# Refining a minibinder against a Geomonas PBP domain-containing protein

Target, a PBP domain-containing protein from Geomonas: MFHPKRFCITGTKILLLLCLIAWGQSSAHAAGFIVIANKSVIESTLTRAELQGIYLGEKVKWGNRKHIKIAVLEEERTLKEFLQVMLGKTPSQFDQHWVRMVTTGKASLPPAFPDSQQMIDFVAKTPNAIGFVAGGQTGDSVKTIAIK

Starting binder: MSIEELLEELRELYEKLKPYINDPSNLMIEYPAVLIDEKRDRIYLFRILFINGRIFVKIILLAKDKRKELPYGRVKTPEKVLEKVEEIEKMVEQ

Co-folded model of the target and the binder:
């Protein structure tokens, strides 16, 4: 006794697999750092150019005229990514810049911290401070700065 | 002087200065050194800065008719100077 197959070649199960592949194309949101500041800092957003000016010692005051206190994270992977993404510089170029600033009497060397927790502790207790940390490690003691 | 003698002197300074690593005074100690490798006809000119216990190294390598410069760069410990030496030697070999 034959039942002729109801011919319906709807490979719908194959199409479901294809729908899962094409979204979330931006890996730029996978950046491994977050910019943080002391809660006394009035800015909540900075441009990339402003952040670059801060970390090169070219911008020295916040909008309320308070002196910016720069802190540097010396965790190698995060520092390298921050410098490349935000400043377009290698660690060597950044070091050369700051050695020049200090040796010509233009600025003091920014304090440096070996890990994100020590960076957070410094920024939380230091008015007008700005720093950066590895992603997902900020807590509530500091504010996050959005970079536009 | 030899590279071993240089590293020992840098280690002595490093241990004395390490407690001041984030001191805001900007205490700076400059350590120039010249190393001669007669076998390979090379002269290494070191400029080493301790800024509040943080070490920055500049090297000029004179190798026959070649001159290469490695600009100031951070090293975390005196022993890491050897990595900078390897870096500038690769620049001469290119």
């Amino acid at each position: 006794m034959f039942h002729p197959k109801r011919f319906c070649i709807t490979g719908t199960k194959i199409l479901l697999l294809l729908c899962l592949i094409a979204w979330g194309q931006s890996s730029a949101h996978a950046a491994g750092f977050i910019v943080i500041a002391n809660k006394s800092v009035i800015e909540s957003t900075l441009t990339r150019a402003e952040l670059q000016g801060i970390y090169l010692g070219e911008k020295v005051k916040w909008g309320n005229r308070k002196h910016i206190k720069i802190a540097v994270l010396e965790e190698e992977r995060t520092l390298k990514e921050f410098l490349q993404v935000m400043l377009g510089k290698t660690p060597s170029q950044f070091d050369q810049h700051w050695v020049r600033m200090v040796t010509t009497g233009k600025a003091s060397l920014p304090p440096a911290f070996p890990d994100s927790q020590q960076m957070i502790d410094f920024v939380a207790k230091t008015p007008n401070a700005i720093g950066f940390v590895a992603g997902g490690q900020t807590g509530d003691s500091v504010k996050t700065i959005a970079i536009k | 002087m030899s590279i071993e003698e240089l590293l020992e002197e840098l280690r002595e300074l490093y241990e004395k200065l390490k407690p001041y690593i984030n001191d805001p005074s900007n205490l700076m100690i400059e350590y120039p050194a010249v190393l001669i490798d007669e076998k390979r006809d090379r002269i290494y000119l070191f400029r080493i800065l301790f800024i509040n216990g943080r070490i920055f190294v500049k090297i000029i390598l004179l190798a026959k008719d070649k001159r290469k410069e490695l600009p100031y760069g951070r090293v975390k410990t005196p022993e890491k100077v050897l990595e900078k030496v390897e870096e500038i030697e690769k620049m001469v070999e290119q």

All structures and effects on binding were computed predictions, not measurements.

## Step 1: Gly73

Serine in place of the binder's Gly73 was expected to help, and it entered the running best. This loop position had only grazed target Asp95 and now also brushed target Ser92. Such faint contacts explained little, though serine may have steadied the loop.

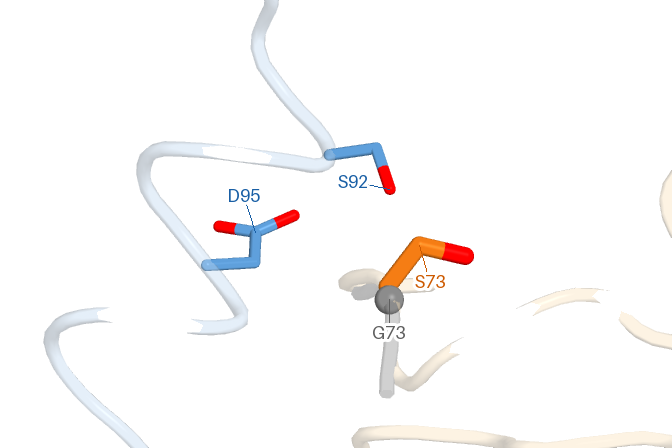
Serine (orange) in place of Gly73 (gray), with target Ser92 and Asp95 (blue). The close-ups each come from a single predicted structure, whose polar contacts are dashed; the discussion ignores those that don't recur across predictions.

## Step 2: Asn22

Aspartate in place of Asn22 was expected to hurt and was dropped. The loop asparagine had rested against target Pro111 and hydrogen-bonded to the Ala112 backbone. Aspartate held no lasting contact, perhaps because its carboxylate cannot donate a hydrogen bond.

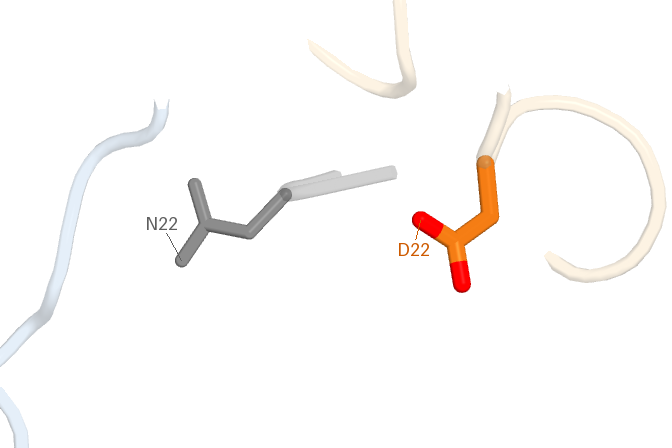
Aspartate in place of Asn22, with the old binder laid onto the new pose.

## Step 3: Ile51 and Tyr72

Leucine in place of Ile51, with alanine in place of Tyr72, was expected to hurt badly; neither was kept. Ile51, on strand 3, had contacted target Val102 and Leu109, while the loop tyrosine covered Val99. The variant could not be placed reliably, so lost hydrophobic packing was only a possible cause.

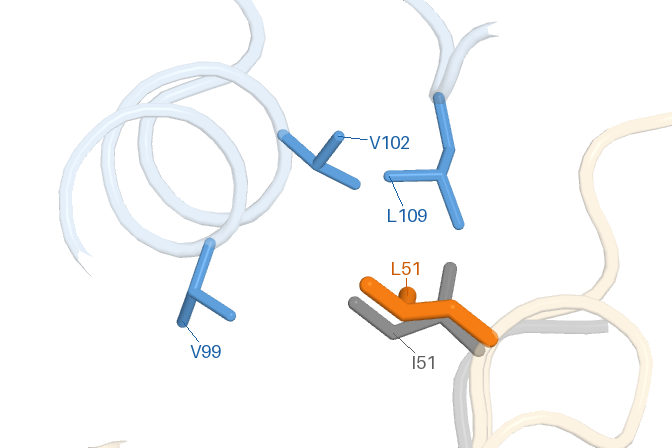
Leucine in place of Ile51, with target Val99, Val102 and Leu109.

## Step 4: Arg54

Lysine in place of Arg54, on strand 3, was expected to hurt, so arginine stayed. Both residues leaned on target Leu109 and hydrogen-bonded to the Pro110 backbone. The contacts left the loss unexplained, but positive charge alone seemed insufficient.

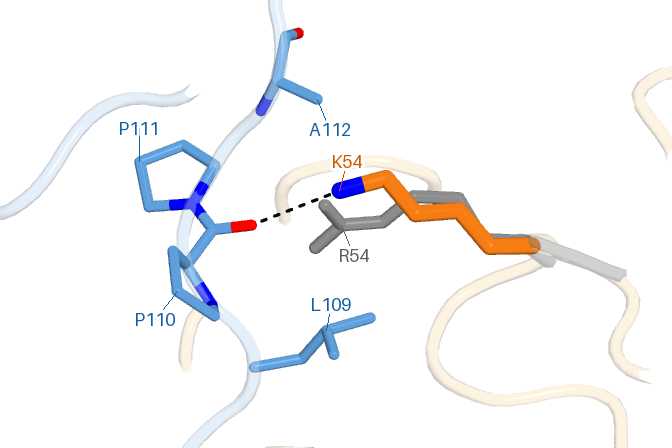
Lysine in place of Arg54, with target Leu109 through Ala112.

## Step 5: Asn26, Tyr72 and Ser73

Methionine, serine and tyrosine in place of Asn26, Tyr72 and Ser73, respectively, were expected to hurt severely. These loop replacements gave no dependable pose and were discarded. Asn26 had touched target Val102 and Ser108 and hydrogen-bonded to the Ala107 and Leu109 backbones, which methionine's side chain cannot do. Losing the ring against target Val99, or adding bulk near Asp95, may also have mattered.

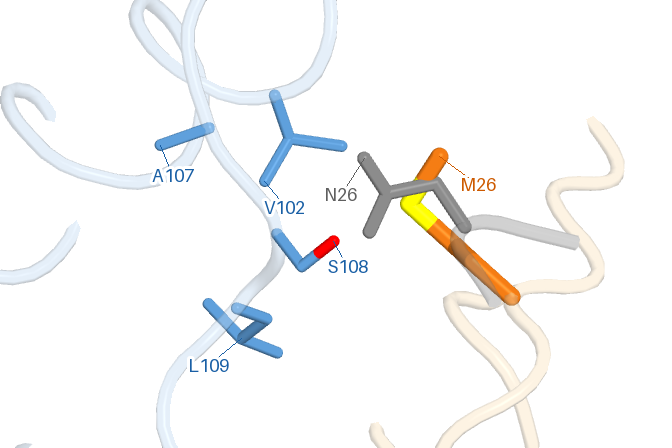
Methionine in place of Asn26, with target Val102 and Ala107 through Leu109.

## Step 6: Ser25, Val34 and Glu86

Glutamates in place of Ser25 and Val34, plus arginine in place of Glu86, were expected to make little difference and were not adopted. These positions, in a loop, strand 1 and helix 2, had no steady target contact before or after. Binder Asn26 lost its hydrogen bond to target Ala107, without evident net cost.

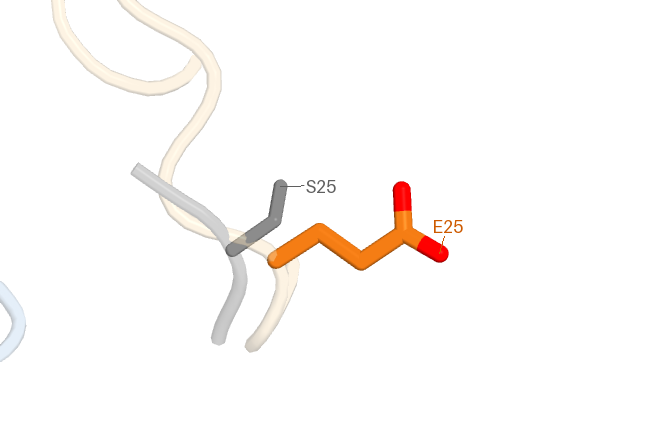
Glutamate in place of Ser25.

## Step 7: Ile51

Phenylalanine in place of Ile51 was expected to hurt greatly, and isoleucine remained. The ring still reached target Val102 and Leu109, but binder Asn26 lost its contacts with target Val102, Ala107 and Ser108. The larger side chain may have wedged that loop away.

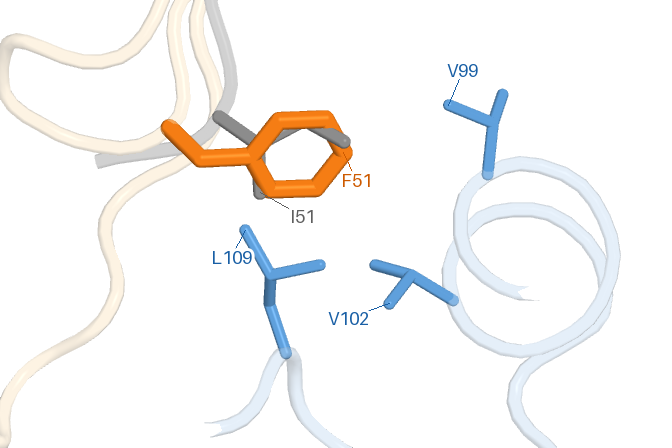
Phenylalanine in place of Ile51, with target Val99, Val102 and Leu109.

## Step 8: Asp23 and Leu62

Together, serine in place of Asp23 and glutamate in place of Leu62 were expected to help, and both joined the running best. Neither position 23, in a loop, nor position 62, on strand 3, engaged the target steadily in either design, so contacts did not explain the gain.

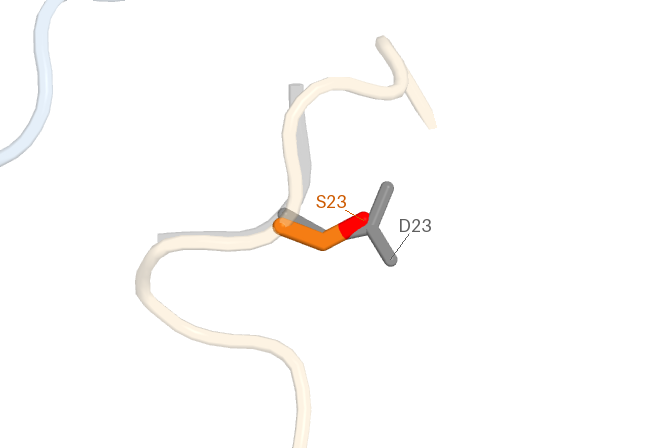
Serine in place of Asp23.

## Step 9: Arg54, Pro71 and Arg74

Leucine, methionine and glutamate in place of Arg54, Pro71 and Arg74 were expected to hurt sharply and were rejected. Loop residue Pro71 had rested on target Gln96, while Arg74 formed a salt bridge with target Glu74. No trustworthy pose emerged, but charge repulsion and the loss of Arg54's hydrogen bond to target Pro110 were plausible causes.

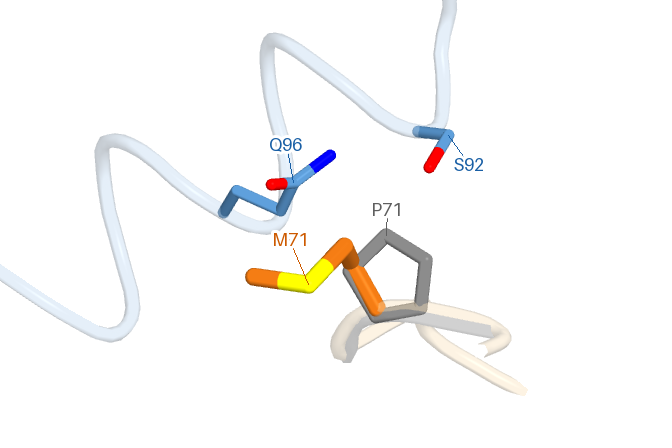
Methionine in place of Pro71, laid onto the earlier pose, with target Ser92 and Gln96.

## Step 10: Arg54 and Phe56

Isoleucine in place of Arg54 and tryptophan in place of Phe56 were expected to hurt heavily, leaving the running best unchanged. Phe56, on strand 3, had nestled against target Asp95, Val99 and Leu109. The variant's placement was uncertain; tryptophan may have crowded this site, and isoleucine lacked arginine's hydrogen-bonding group.

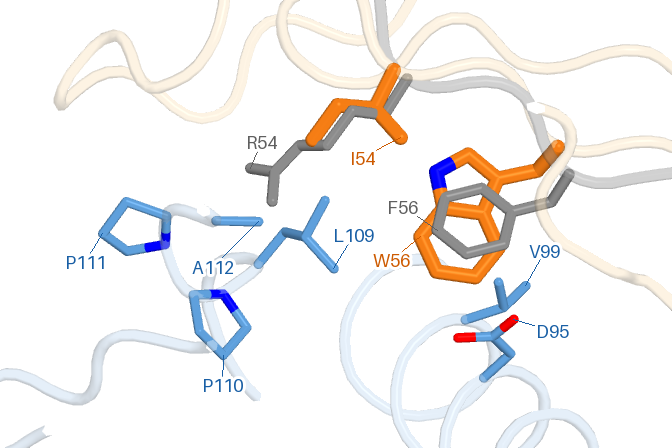
Isoleucine and tryptophan in place of Arg54 and Phe56, with target Asp95, Val99 and Leu109 through Ala112.

## Step 11: Ile51 and Phe56

Pairing leucine in place of Ile51 with tyrosine in place of Phe56 was expected to hurt, so neither advanced. Leucine kept target Val102 but traded Leu109 for Val99, while tyrosine retained phenylalanine's partners. Either the altered branching or the added hydroxyl may have fitted this largely nonpolar patch poorly.

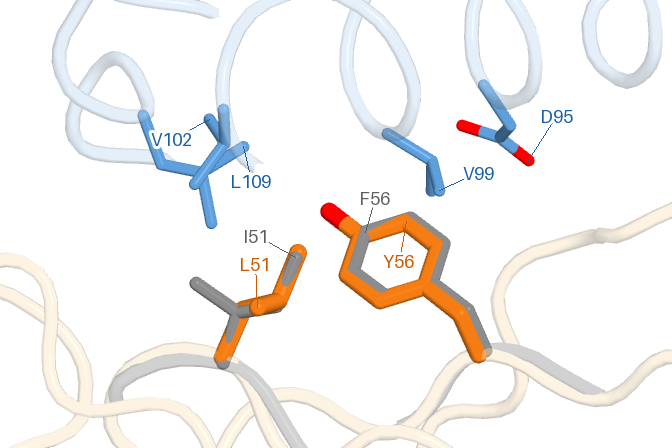
Leucine and tyrosine in place of Ile51 and Phe56, with target Asp95, Val99, Val102 and Leu109.

## Step 12: Lys76

Arginine in place of Lys76 was expected neither to help nor to hurt, and lysine stayed. The loop lysine had lain against target Glu74 and hydrogen-bonded to its backbone. Arginine formed a salt bridge with that glutamate instead, apparently an even exchange.

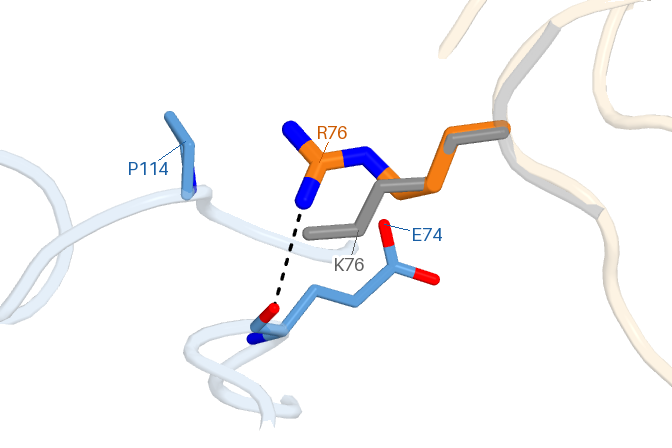
Arginine in place of Lys76, with target Glu74 and Pro114.

## Step 13: Asn22, Arg54 and Phe56

Serine, methionine and arginine in place of Asn22, Arg54 and Phe56 were expected to hurt a great deal and were set aside. No convincing pose was found. The replacements may have disrupted hydrogen bonds to target Ala112 and Pro110 while bringing a charge against nonpolar Val99 and Leu109.

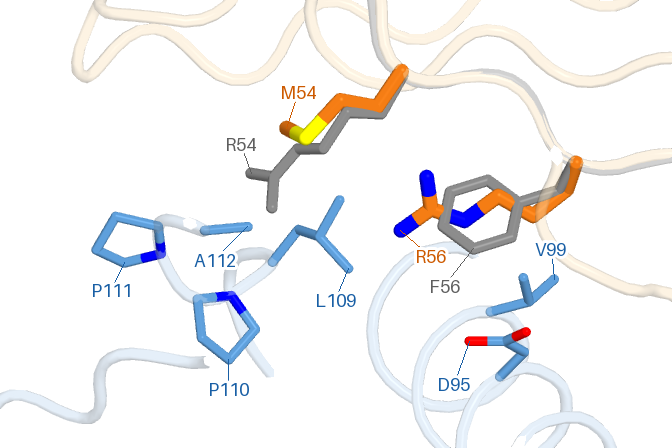
Methionine and arginine in place of Arg54 and Phe56, laid onto the earlier pose, with target Asp95, Val99 and Leu109 through Ala112.

## Step 14: Arg54 and Arg74

Histidine in place of Arg54 and glutamine in place of Arg74 were expected to hurt, so both arginines remained. Histidine kept target Leu109 but lost Ala112 and the Pro110 hydrogen bond. Glutamine's backbone still bonded to target Asp95, but the salt bridge to target Glu74 vanished. These losses apparently outweighed new packing between binder Ser73 and target Ser92.

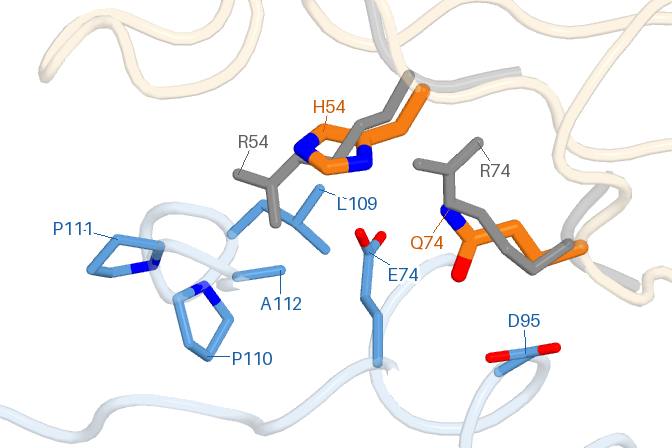
Histidine and glutamine in place of Arg54 and Arg74, with target Glu74, Asp95 and Leu109 through Ala112.

## Step 15: Lys68, Pro71 and Met91

Valine, glycine and leucine in place of Lys68, Pro71 and Met91 were expected to help and were carried forward. Glycine only skimmed target Gln96, where proline had packed. Positions 68, on strand 4, and 91, in helix 2, made no steady target contact either way. The contacts did not account for the gain, and no replacement could be credited alone.

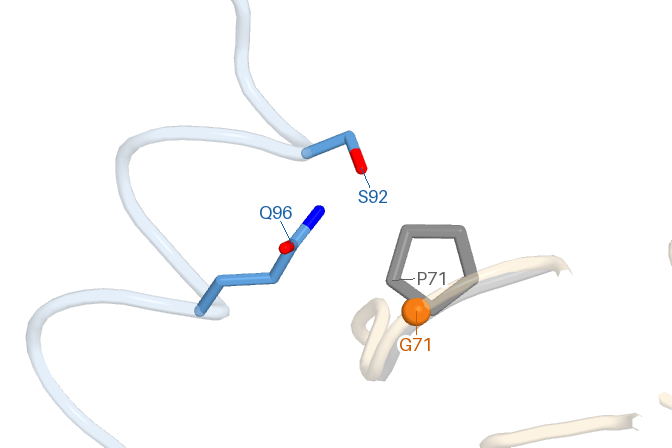
Glycine in place of Pro71, with target Ser92 and Gln96.

## The final design

The overall best came from step 15 and was predicted to bind far better than the start. It carried Ser23, Glu62, Val68, Gly71, Ser73 and Leu91.

Final binder: MSIEELLEELRELYEKLKPYINSPSNLMIEYPAVLIDEKRDRIYLFRILFINGRIFVKIILEAKDKRVELGYSRVKTPEKVLEKVEEIEKLVEQ

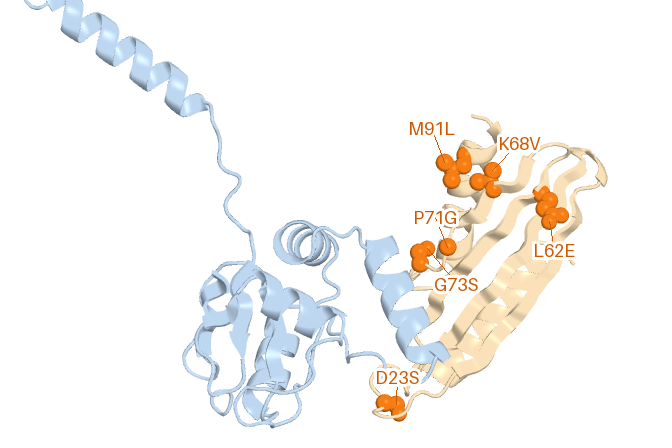
The final complex, with the target pale blue, the binder pale orange and side chains changed from the start as orange spheres.

## What this target wants

The predictions favored a closely fitted hydrophobic center: binder Ile51, Phe56 and Tyr72 over target Val99, Val102 and Leu109, with binder Met28 against target Thr103. Around it, they favored hydrogen bonds from binder Asn22, Asn26 and Arg54 to the backbone of the target's Ala107–Ala112 loop. Facing target Glu74, they favored positive side chains: Arg74, and lysine or arginine at binder position 76. Asn26, Phe56, Tyr72 and Arg74 were replaced only in combinations, and Met28 never, so their individual importance remained less certain.

The predictions argued against aspartate at binder position 22, phenylalanine at 51 and even lysine at 54, and more tentatively against enlarging Phe56 or removing Arg74's positive charge. The predicted gains all left these anchors intact and came from positions at the rim of the interface or beyond it.